Side-chain swaps in a minibinder against a putative addiction module antidote protein

The target was a putative addiction module antidote protein from Alloscardovia macacae.

Target sequence: MIFMRKFDPSRHLTSPEAIAAYLNETLKMDDTEAFISALGDVAKAQGMSEIAKRAGVRRESLYKSLSSDGNPQFSTIIKVLNALDVEFDMHPVHSEQPIYA

Starting minibinder: SEEEEFIEKKADEIEEIVEEAVEEYEDEEEKEKKRKKYRRRAIAFFRALYKVLSKNEELLDEALDWMKENPKATYEEVIEFAASKVKKVQ

Predicted complex (target, then binder):
Amino acid sequence: MIFMRKFDPSRHLTSPEAIAAYLNETLKMDDTEAFISALGDVAKAQGMSEIAKRAGVRRESLYKSLSSDGNPQFSTIIKVLNALDVEFDMHPVHSEQPIYA
Amino acid sequence: SEEEEFIEKKADEIEEIVEEAVEEYEDEEEKEKKRKKYRRRAIAFFRALYKVLSKNEELLDEALDWMKENPKATYEEVIEFAASKVKKVQ
Repeated sequence: MIFMRKFDPSRHLTSPEAIAAYLNETLKMDDTEAFISALGDVAKAQGMSEIAKRAGVRRESLYKSLSSDGNPQFSTIIKVLNALDVEFDMHPVHSEQPIYA
Repeated sequence: SEEEEFIEKKADEIEEIVEEAVEEYEDEEEKEKKRKKYRRRAIAFFRALYKVLSKNEELLDEALDWMKENPKATYEEVIEFAASKVKKVQ
């Protein structure tokens, strides 16, 4: 029984700032699947055909790779990030940054 | 923290999002597995929303004040409010 419009992040990922923030938040999670799903949301928001073209991959392959059941190779992820003009922002595990909720 | 308070104020909406997302599953073990995944995704999105708003301190303050006056506002309505403020300022 569905009473409400489904939550769809792709409808609101229209600015570079929103895209980067969303990807970064999922990347911080100990959950690879969450990041892949977020990447799919972003690619859908930007236009799956255009992102596939820029990444040099087939659109159907990309759609399948970034689906909830997808398991893309890391090279595919890098190509998609480059197509989105997004950079990784990584921190050393041994930094003195607090791990606190 | 202000971010954690923002997320806590949206906790009911986040749980509503999660429960709607898992209604299609019939197996309770699968349902619970999916709840965890959808909750993480929703929390990440709401944290991203906060971070985008926080890039402009005046916008963040206005959005937070507006949310106090509109406690039932959805995330989409918060986004629409913020967008209207950016266009009028620029």

Every structure and binding effect described here was predicted by computation, not measured.

Trial 1. E24Q, in a loop, and K51N, in helix 2, together scored far below the template, initially the starting design. Glu24 had formed a salt bridge with target Lys6, while Lys51 lay near the like-charged target Lys28. Any relief from removing that repulsion was not enough. The variant had no reliable pose, and neither swap could be blamed individually.

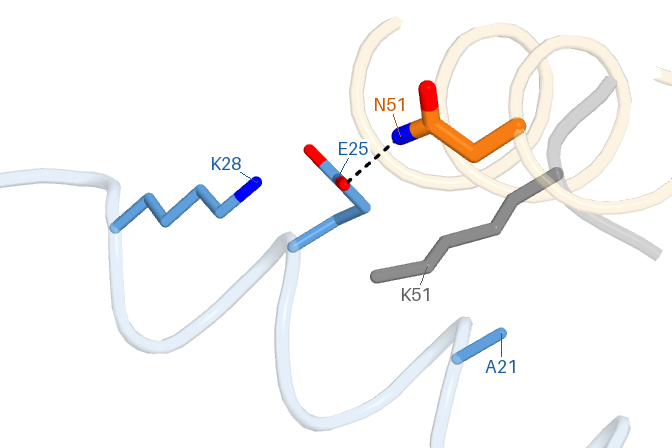
K51N near target Ala21, Glu25 and Lys28, with the old side chain gray, the new one orange and the target residues blue. Each close-up shows one of several predicted models, with close polar atoms joined by dashes; the text counts only contacts that most of the models share.

Trial 2. K51R alone fell far below the template. Arginine kept the positive charge near target Lys28, yet the complex could no longer be modelled with confidence. The bulkier guanidinium group may have fitted poorly, although the contacts did not establish a cause.

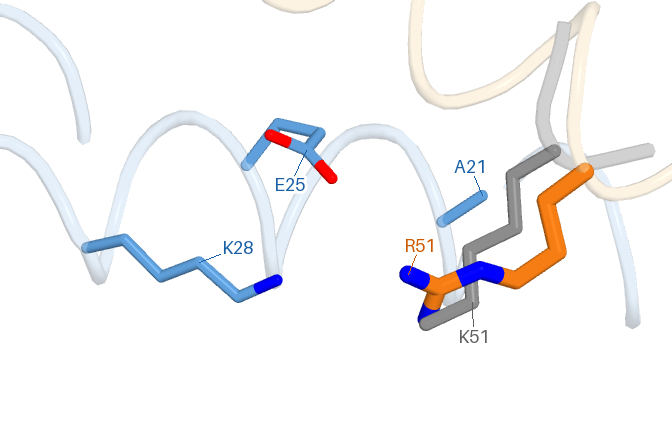
K51R, laid onto the template's pose, near target Ala21, Glu25 and Lys28.

Trial 3. Pairing E4R in helix 1 with R41V in helix 2 gave a score far below the template. Glu4 had no persistent target contact, whereas Arg41 lay against target Ser37 and paired with target Asp41. Valine could supply neither that reach nor that charge, a possible but untested reason for the uncertain pose that resulted.

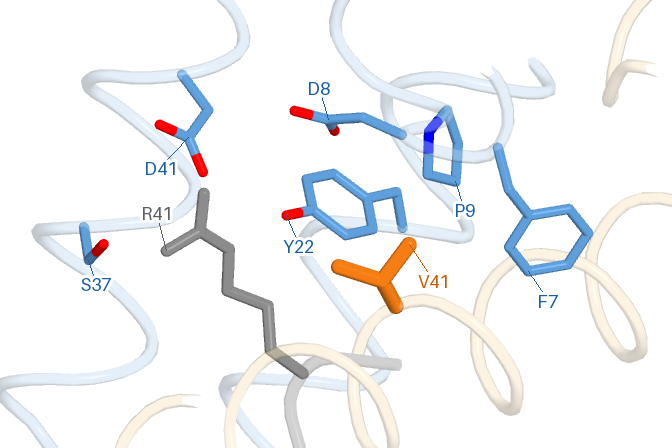
R41V among target Phe7, Tyr22, Ser37 and Asp41.

Trial 4. With R40K and A42G, both in helix 2, the design scored far below the template. Arg40 had rested on target Asp31 and Ala42 on target Phe7, but the variant found no dependable placement. Lysine preserved the charge, whereas glycine removed a methyl group from the aromatic ring and tends to loosen helices, making it the likelier cause.

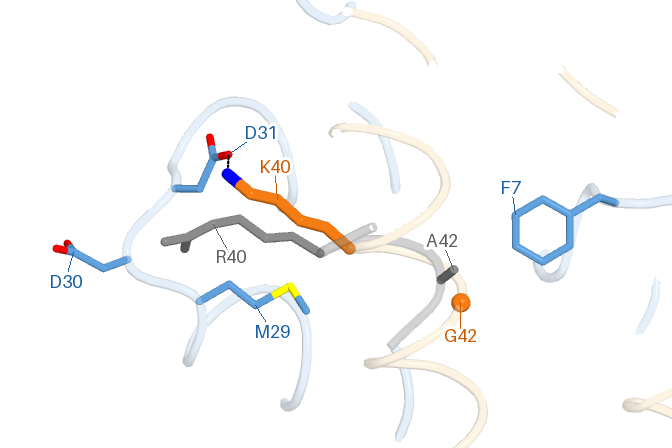
R40K and A42G with target Phe7, Met29 and Asp31.

Trial 5. E4I with K51L also landed far below the template. Position 4 had made no lasting target contact, and leucine removed the charge near target Lys28, but no trustworthy pose emerged. Nonpolar side chains may have been ill suited to these polar sites.

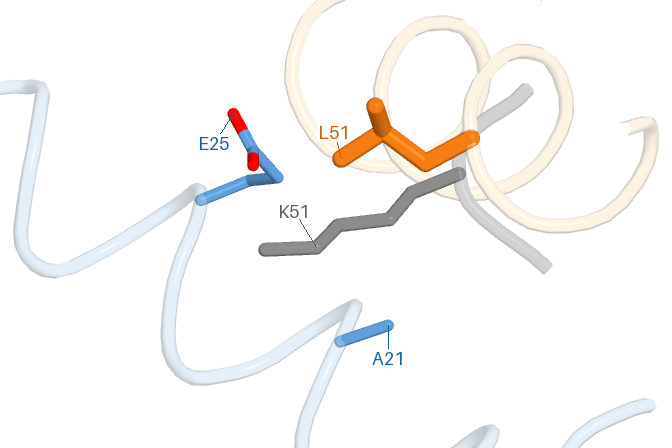
K51L beside target Ala21 and Glu25.

Trial 6. E16L in helix 1 and R47H in helix 2 put the score far below the template. Glu16 had no regular target partner, while Arg47 lay along target Glu25. Histidine, shorter and mostly neutral, would complement that acid less well, but the pose was unresolved and the swaps were not tested separately.

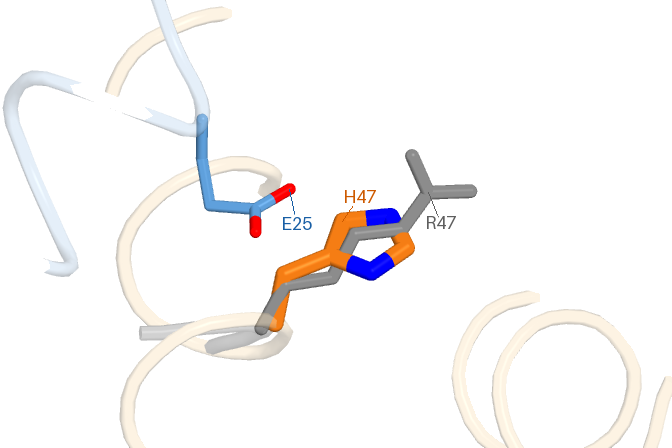
R47H beside target Glu25.

Trial 7. I79A, in helix 4, scored below the template. Alanine still touched target His12, as isoleucine had. Its lone methyl group presumably covered less of the ring, so retaining a contact did not mean retaining its value.

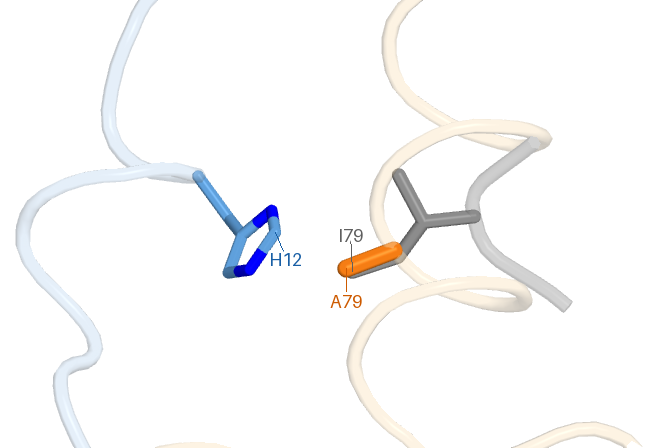
I79A against target His12.

Trial 8. A42V and F45L, in helix 2, scored far above the template. Val42 kept alanine's contact with target Phe7. Leu45 retained phenylalanine's partners, target Phe7, Pro9, His12 and Tyr22, and added target Leu13. Branched aliphatic groups may have fitted this ring-lined patch more closely, though the credit could not be divided. Elsewhere, binder Lys34 and Lys37 gained hydrogen bonds to target Ser68, binder Lys33 paired with target Glu33, and binder Glu3 left the like-charged target Glu25. The binder's Ala44 and Tyr75 lost target Met29 and His12, respectively. Both swaps were carried into the template.

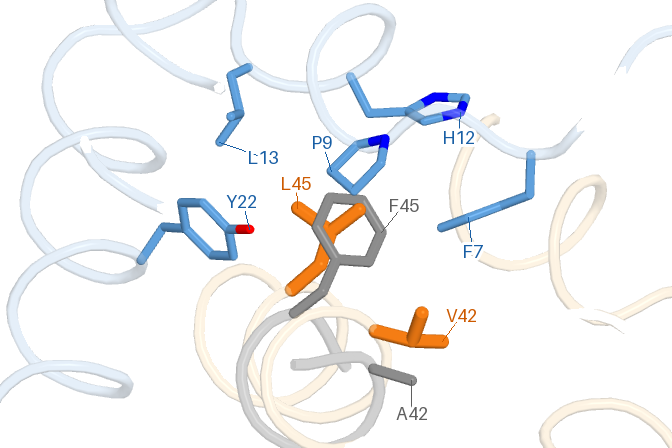
F45L and A42V with target Phe7, Pro9, His12, Leu13 and Tyr22.

Trial 9. E80K, in helix 4, scored about level with the new template. Glu80 had formed a salt bridge with target Arg5 and lain against target His12, whereas lysine only grazed His12. The ion pair evidently contributed little, as is common where water competes for charges.

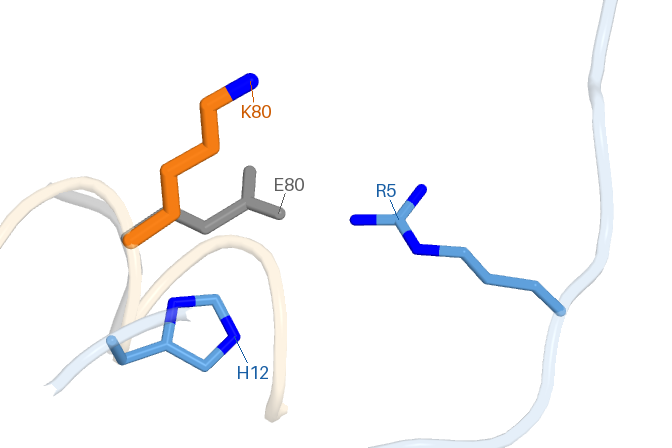
E80K near target Arg5 and His12.

Trial 10. R40K, this time alone, scored above the template. Lysine kept arginine's packing with target Met29 and Asp31 and its salt bridge to Asp31, and also reached target Ala34. Binder Ala44 regained target Met29. The slimmer side chain may have let helix 2 settle closer. This pointed to A42G as the problem in trial 4, although the background had since changed. Lys40 joined the template.

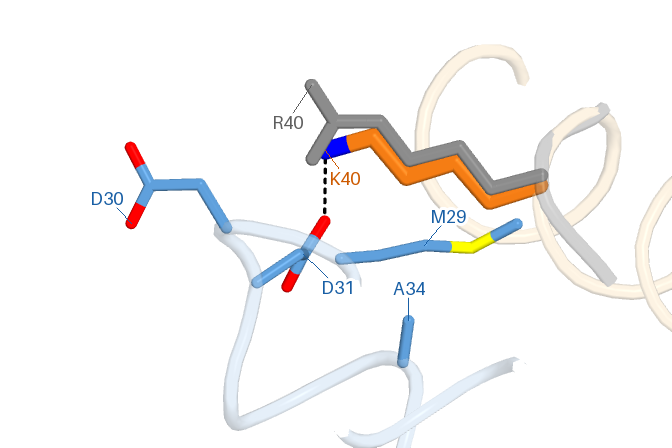
R40K among target Met29, Asp31 and Ala34.

Trial 11. Repeated on the updated template, E80K left the score essentially unchanged. The bridge to target Arg5 again disappeared, and contact with target His12 became marginal. Binder Lys87 gained target Thr14, while binder Lys51 lost a salt bridge with target Glu25. The swap was not kept.

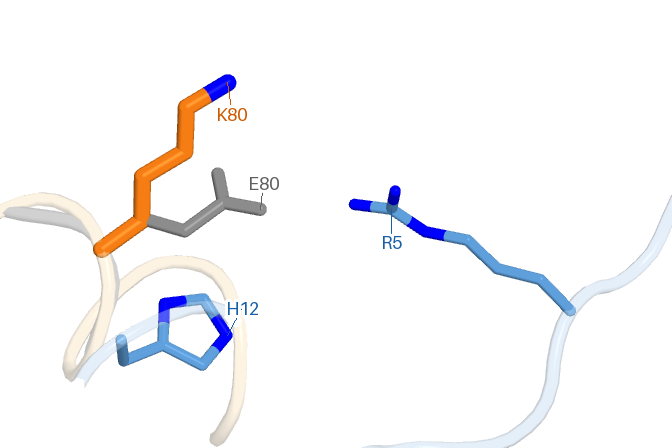
E80K beside target Arg5 and His12.

Trial 12. E19D in helix 1 and Y75H in helix 4 scored far below the template. Position 19 had no stable target contact before or after. Tyr75 had packed against target Phe7, which the smaller, more polar histidine did not maintain. Binder Tyr38 gained Phe7, but binder Ile17 lost it, and binder Lys34 released target Ser68 and Asp69. Disturbed packing around Phe7 was a plausible cause, though aspartate's poor helix propensity could also have contributed.

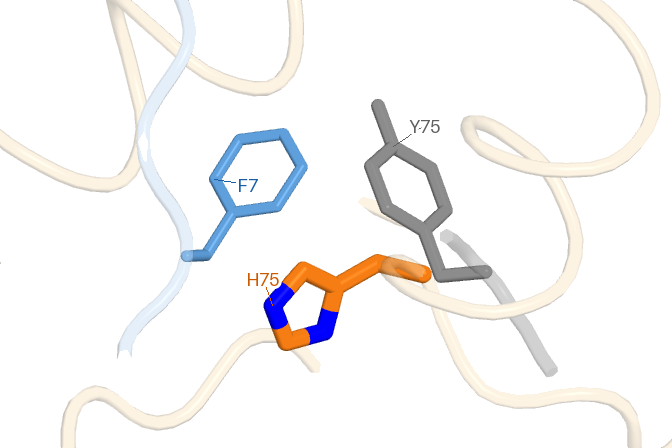
Y75H near target Phe7.

Trial 13. E76S, in helix 4, roughly matched the template's score. Glu76 had bridged to target Arg5 and Arg11, packed against target Phe7 and His12, and hydrogen-bonded to His12. Serine merely brushed Phe7. New contacts from binder Ala83 to target His12 and binder Gln90 to target Ser15 may have compensated, or the polar network may have been worth less than it appeared. Glu76 was retained.

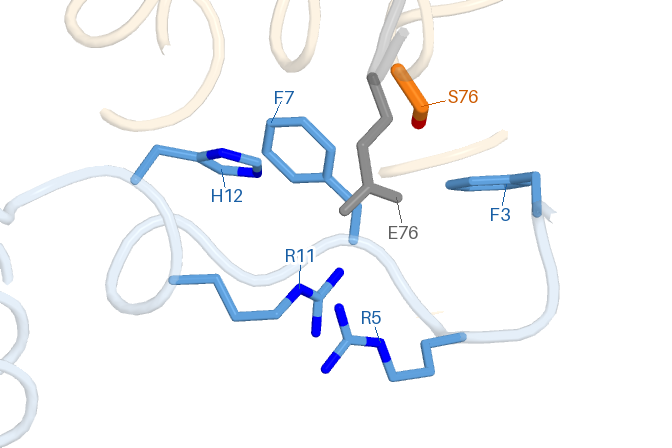
E76S with target Arg5, Phe7, Arg11 and His12.

Trial 14. A44V, in helix 2, dropped the score below the template. Alanine had touched target Tyr22 and Met29, and valine added target Glu25 and Thr26. However, binder Lys40 lost its packing with target Asp31, and binder Arg47 with target Glu25. The extra bulk probably held the helix away from the surface at its neighbours' expense.

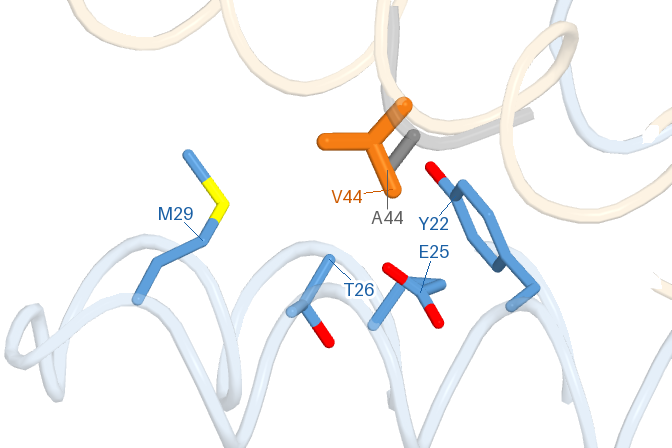
A44V against target Tyr22, Glu25, Thr26 and Met29.

Trial 15. Combining I79A and E80K in helix 4 produced a score far below the template. Ile79 had covered target Phe7 and His12, and Glu80 had engaged target Arg5 and His12. No convincing pose remained. The single swaps implicated mainly I79A, although trimming two contacts to His12 at once may have compounded the loss.

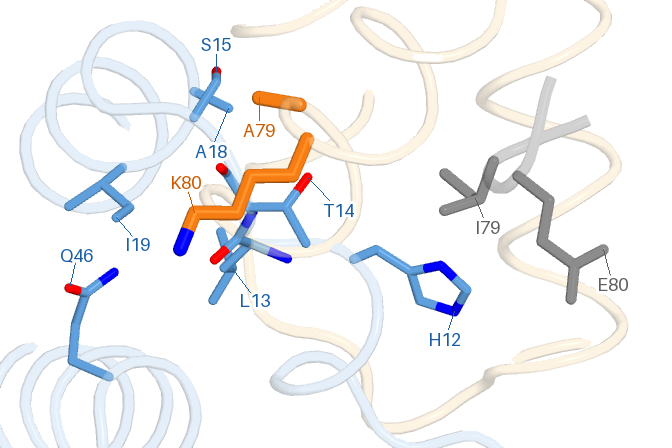
I79A and E80K, laid onto the template's pose, near target His12, Leu13, Thr14 and Ser15.

Trial 16. D27Q, in a loop, and K36R, in helix 2, scored far below the template. Neither original residue had a consistent target contact, and of the replacements only Arg36 came close, skimming target Asp31. As in trial 12, binder Ile17 lost target Phe7 and binder Lys34 lost target Ser68 and Asp69, while binder Ile43 gained target Met29. This suggested a shifted pose, which the local contacts did not explain.

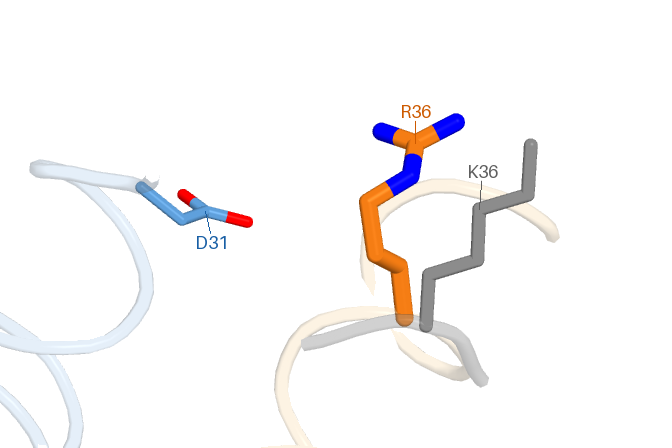
K36R near target Asp31.

Trial 17. The score for K33E in helix 2 with I79A was far below the template. Position 33 had no sustained target contact with either charge, and Ala79 lost isoleucine's contacts with target Phe7 and His12. Binder Tyr75 gained His12, but binder Lys34 and Lys37 lost their hydrogen bonds to target Ser68. The result again suggested a need for bulk at 79, though added negative charge facing an acid-rich target may also have mattered.

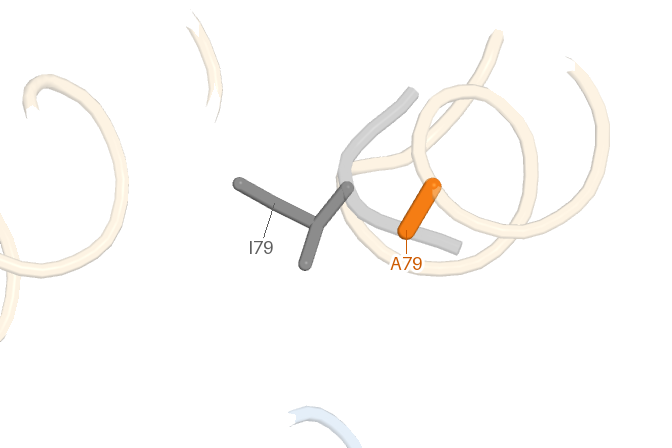
I79A, with the old binder laid onto the new pose and no target residue close enough to be drawn.

Trial 18. R41I scored on a par with the template. Isoleucine gave up the salt bridge to target Asp41, kept target Ser37, and added target Tyr22, Ala34 and Ala38. Binder Tyr25 and Lys34 formed new hydrogen bonds to target Ser68 as binder Lys37 lost its own. Nonpolar packing apparently offset the ion pair, so charge loss alone was an unlikely explanation for trial 3. Arg41 stayed in the template.

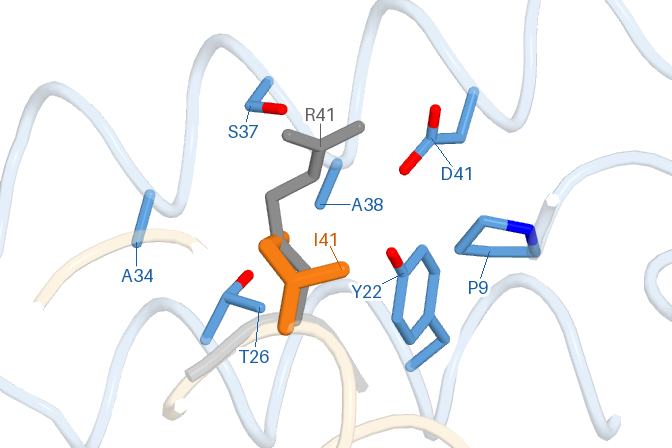
R41I among target Tyr22, Ala34, Ser37, Ala38 and Asp41.

Trial 19. A44L and V52F, both in helix 2, scored far below the template. Ala44 had sat against target Tyr22 and Met29, and Val52 against target Glu17. With both enlarged, the binder could not be placed reliably. Crowding at 44 would agree with trial 14, but Phe52 could also have interfered.

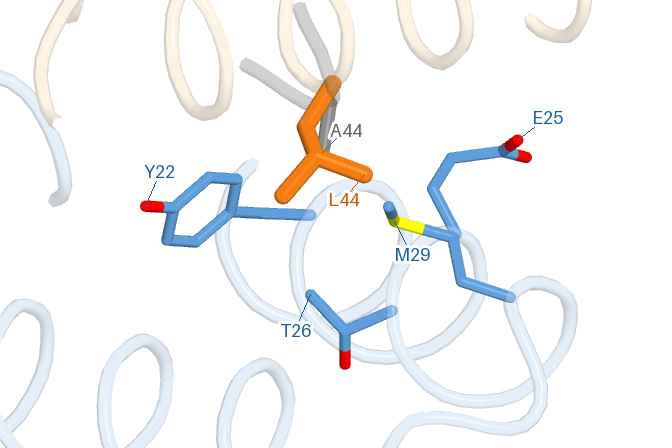
A44L with target Tyr22, Glu25, Thr26 and Met29.

The best design carried R40K, A42V and F45L. It scored far above the starting design and had a confidently predicted interface.

Final minibinder: SEEEEFIEKKADEIEEIVEEAVEEYEDEEEKEKKRKKYRKRVIALFRALYKVLSKNEELLDEALDWMKENPKATYEEVIEFAASKVKKVQ

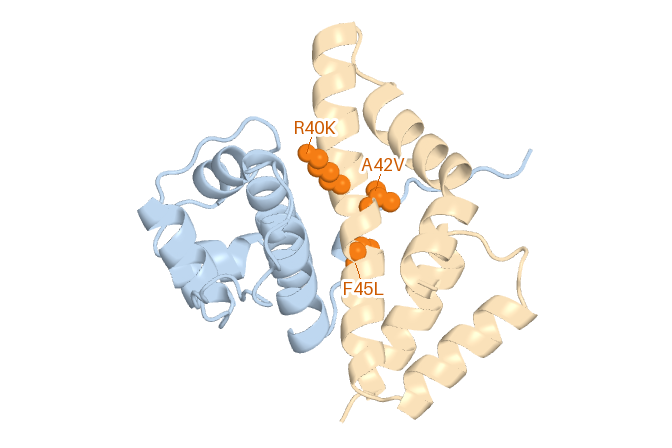
The final complex, with the target pale blue, the binder pale orange and the side chains that differ from the start as orange spheres.

The predictions favored close nonpolar packing on the target patch formed by Phe7, Pro9, His12, Leu13 and Tyr22. Binder Val42 and Leu45, tested only together, suited it best, supported by a bulky Ile79 and probably by Tyr75. Position 44, facing target Tyr22 and Met29, did best as alanine. Lysine was preferred to arginine both at 40, beside target Asp31, and, on the starting design, at 51, beside target Glu25 and Lys28. Position 41 accepted either arginine's ion pair or isoleucine's packing, and the salt bridges of Glu76 and Glu80 were individually dispensable.

The changes to avoid, on these predictions, were shrinking 79, enlarging 44 and, less certainly, placing glycine at 42 or histidine at 75. Several large drops also coincided with loss of the hydrogen bond from binder Lys34 to target Ser68, so even swaps outside the interface warranted a check of the whole pose.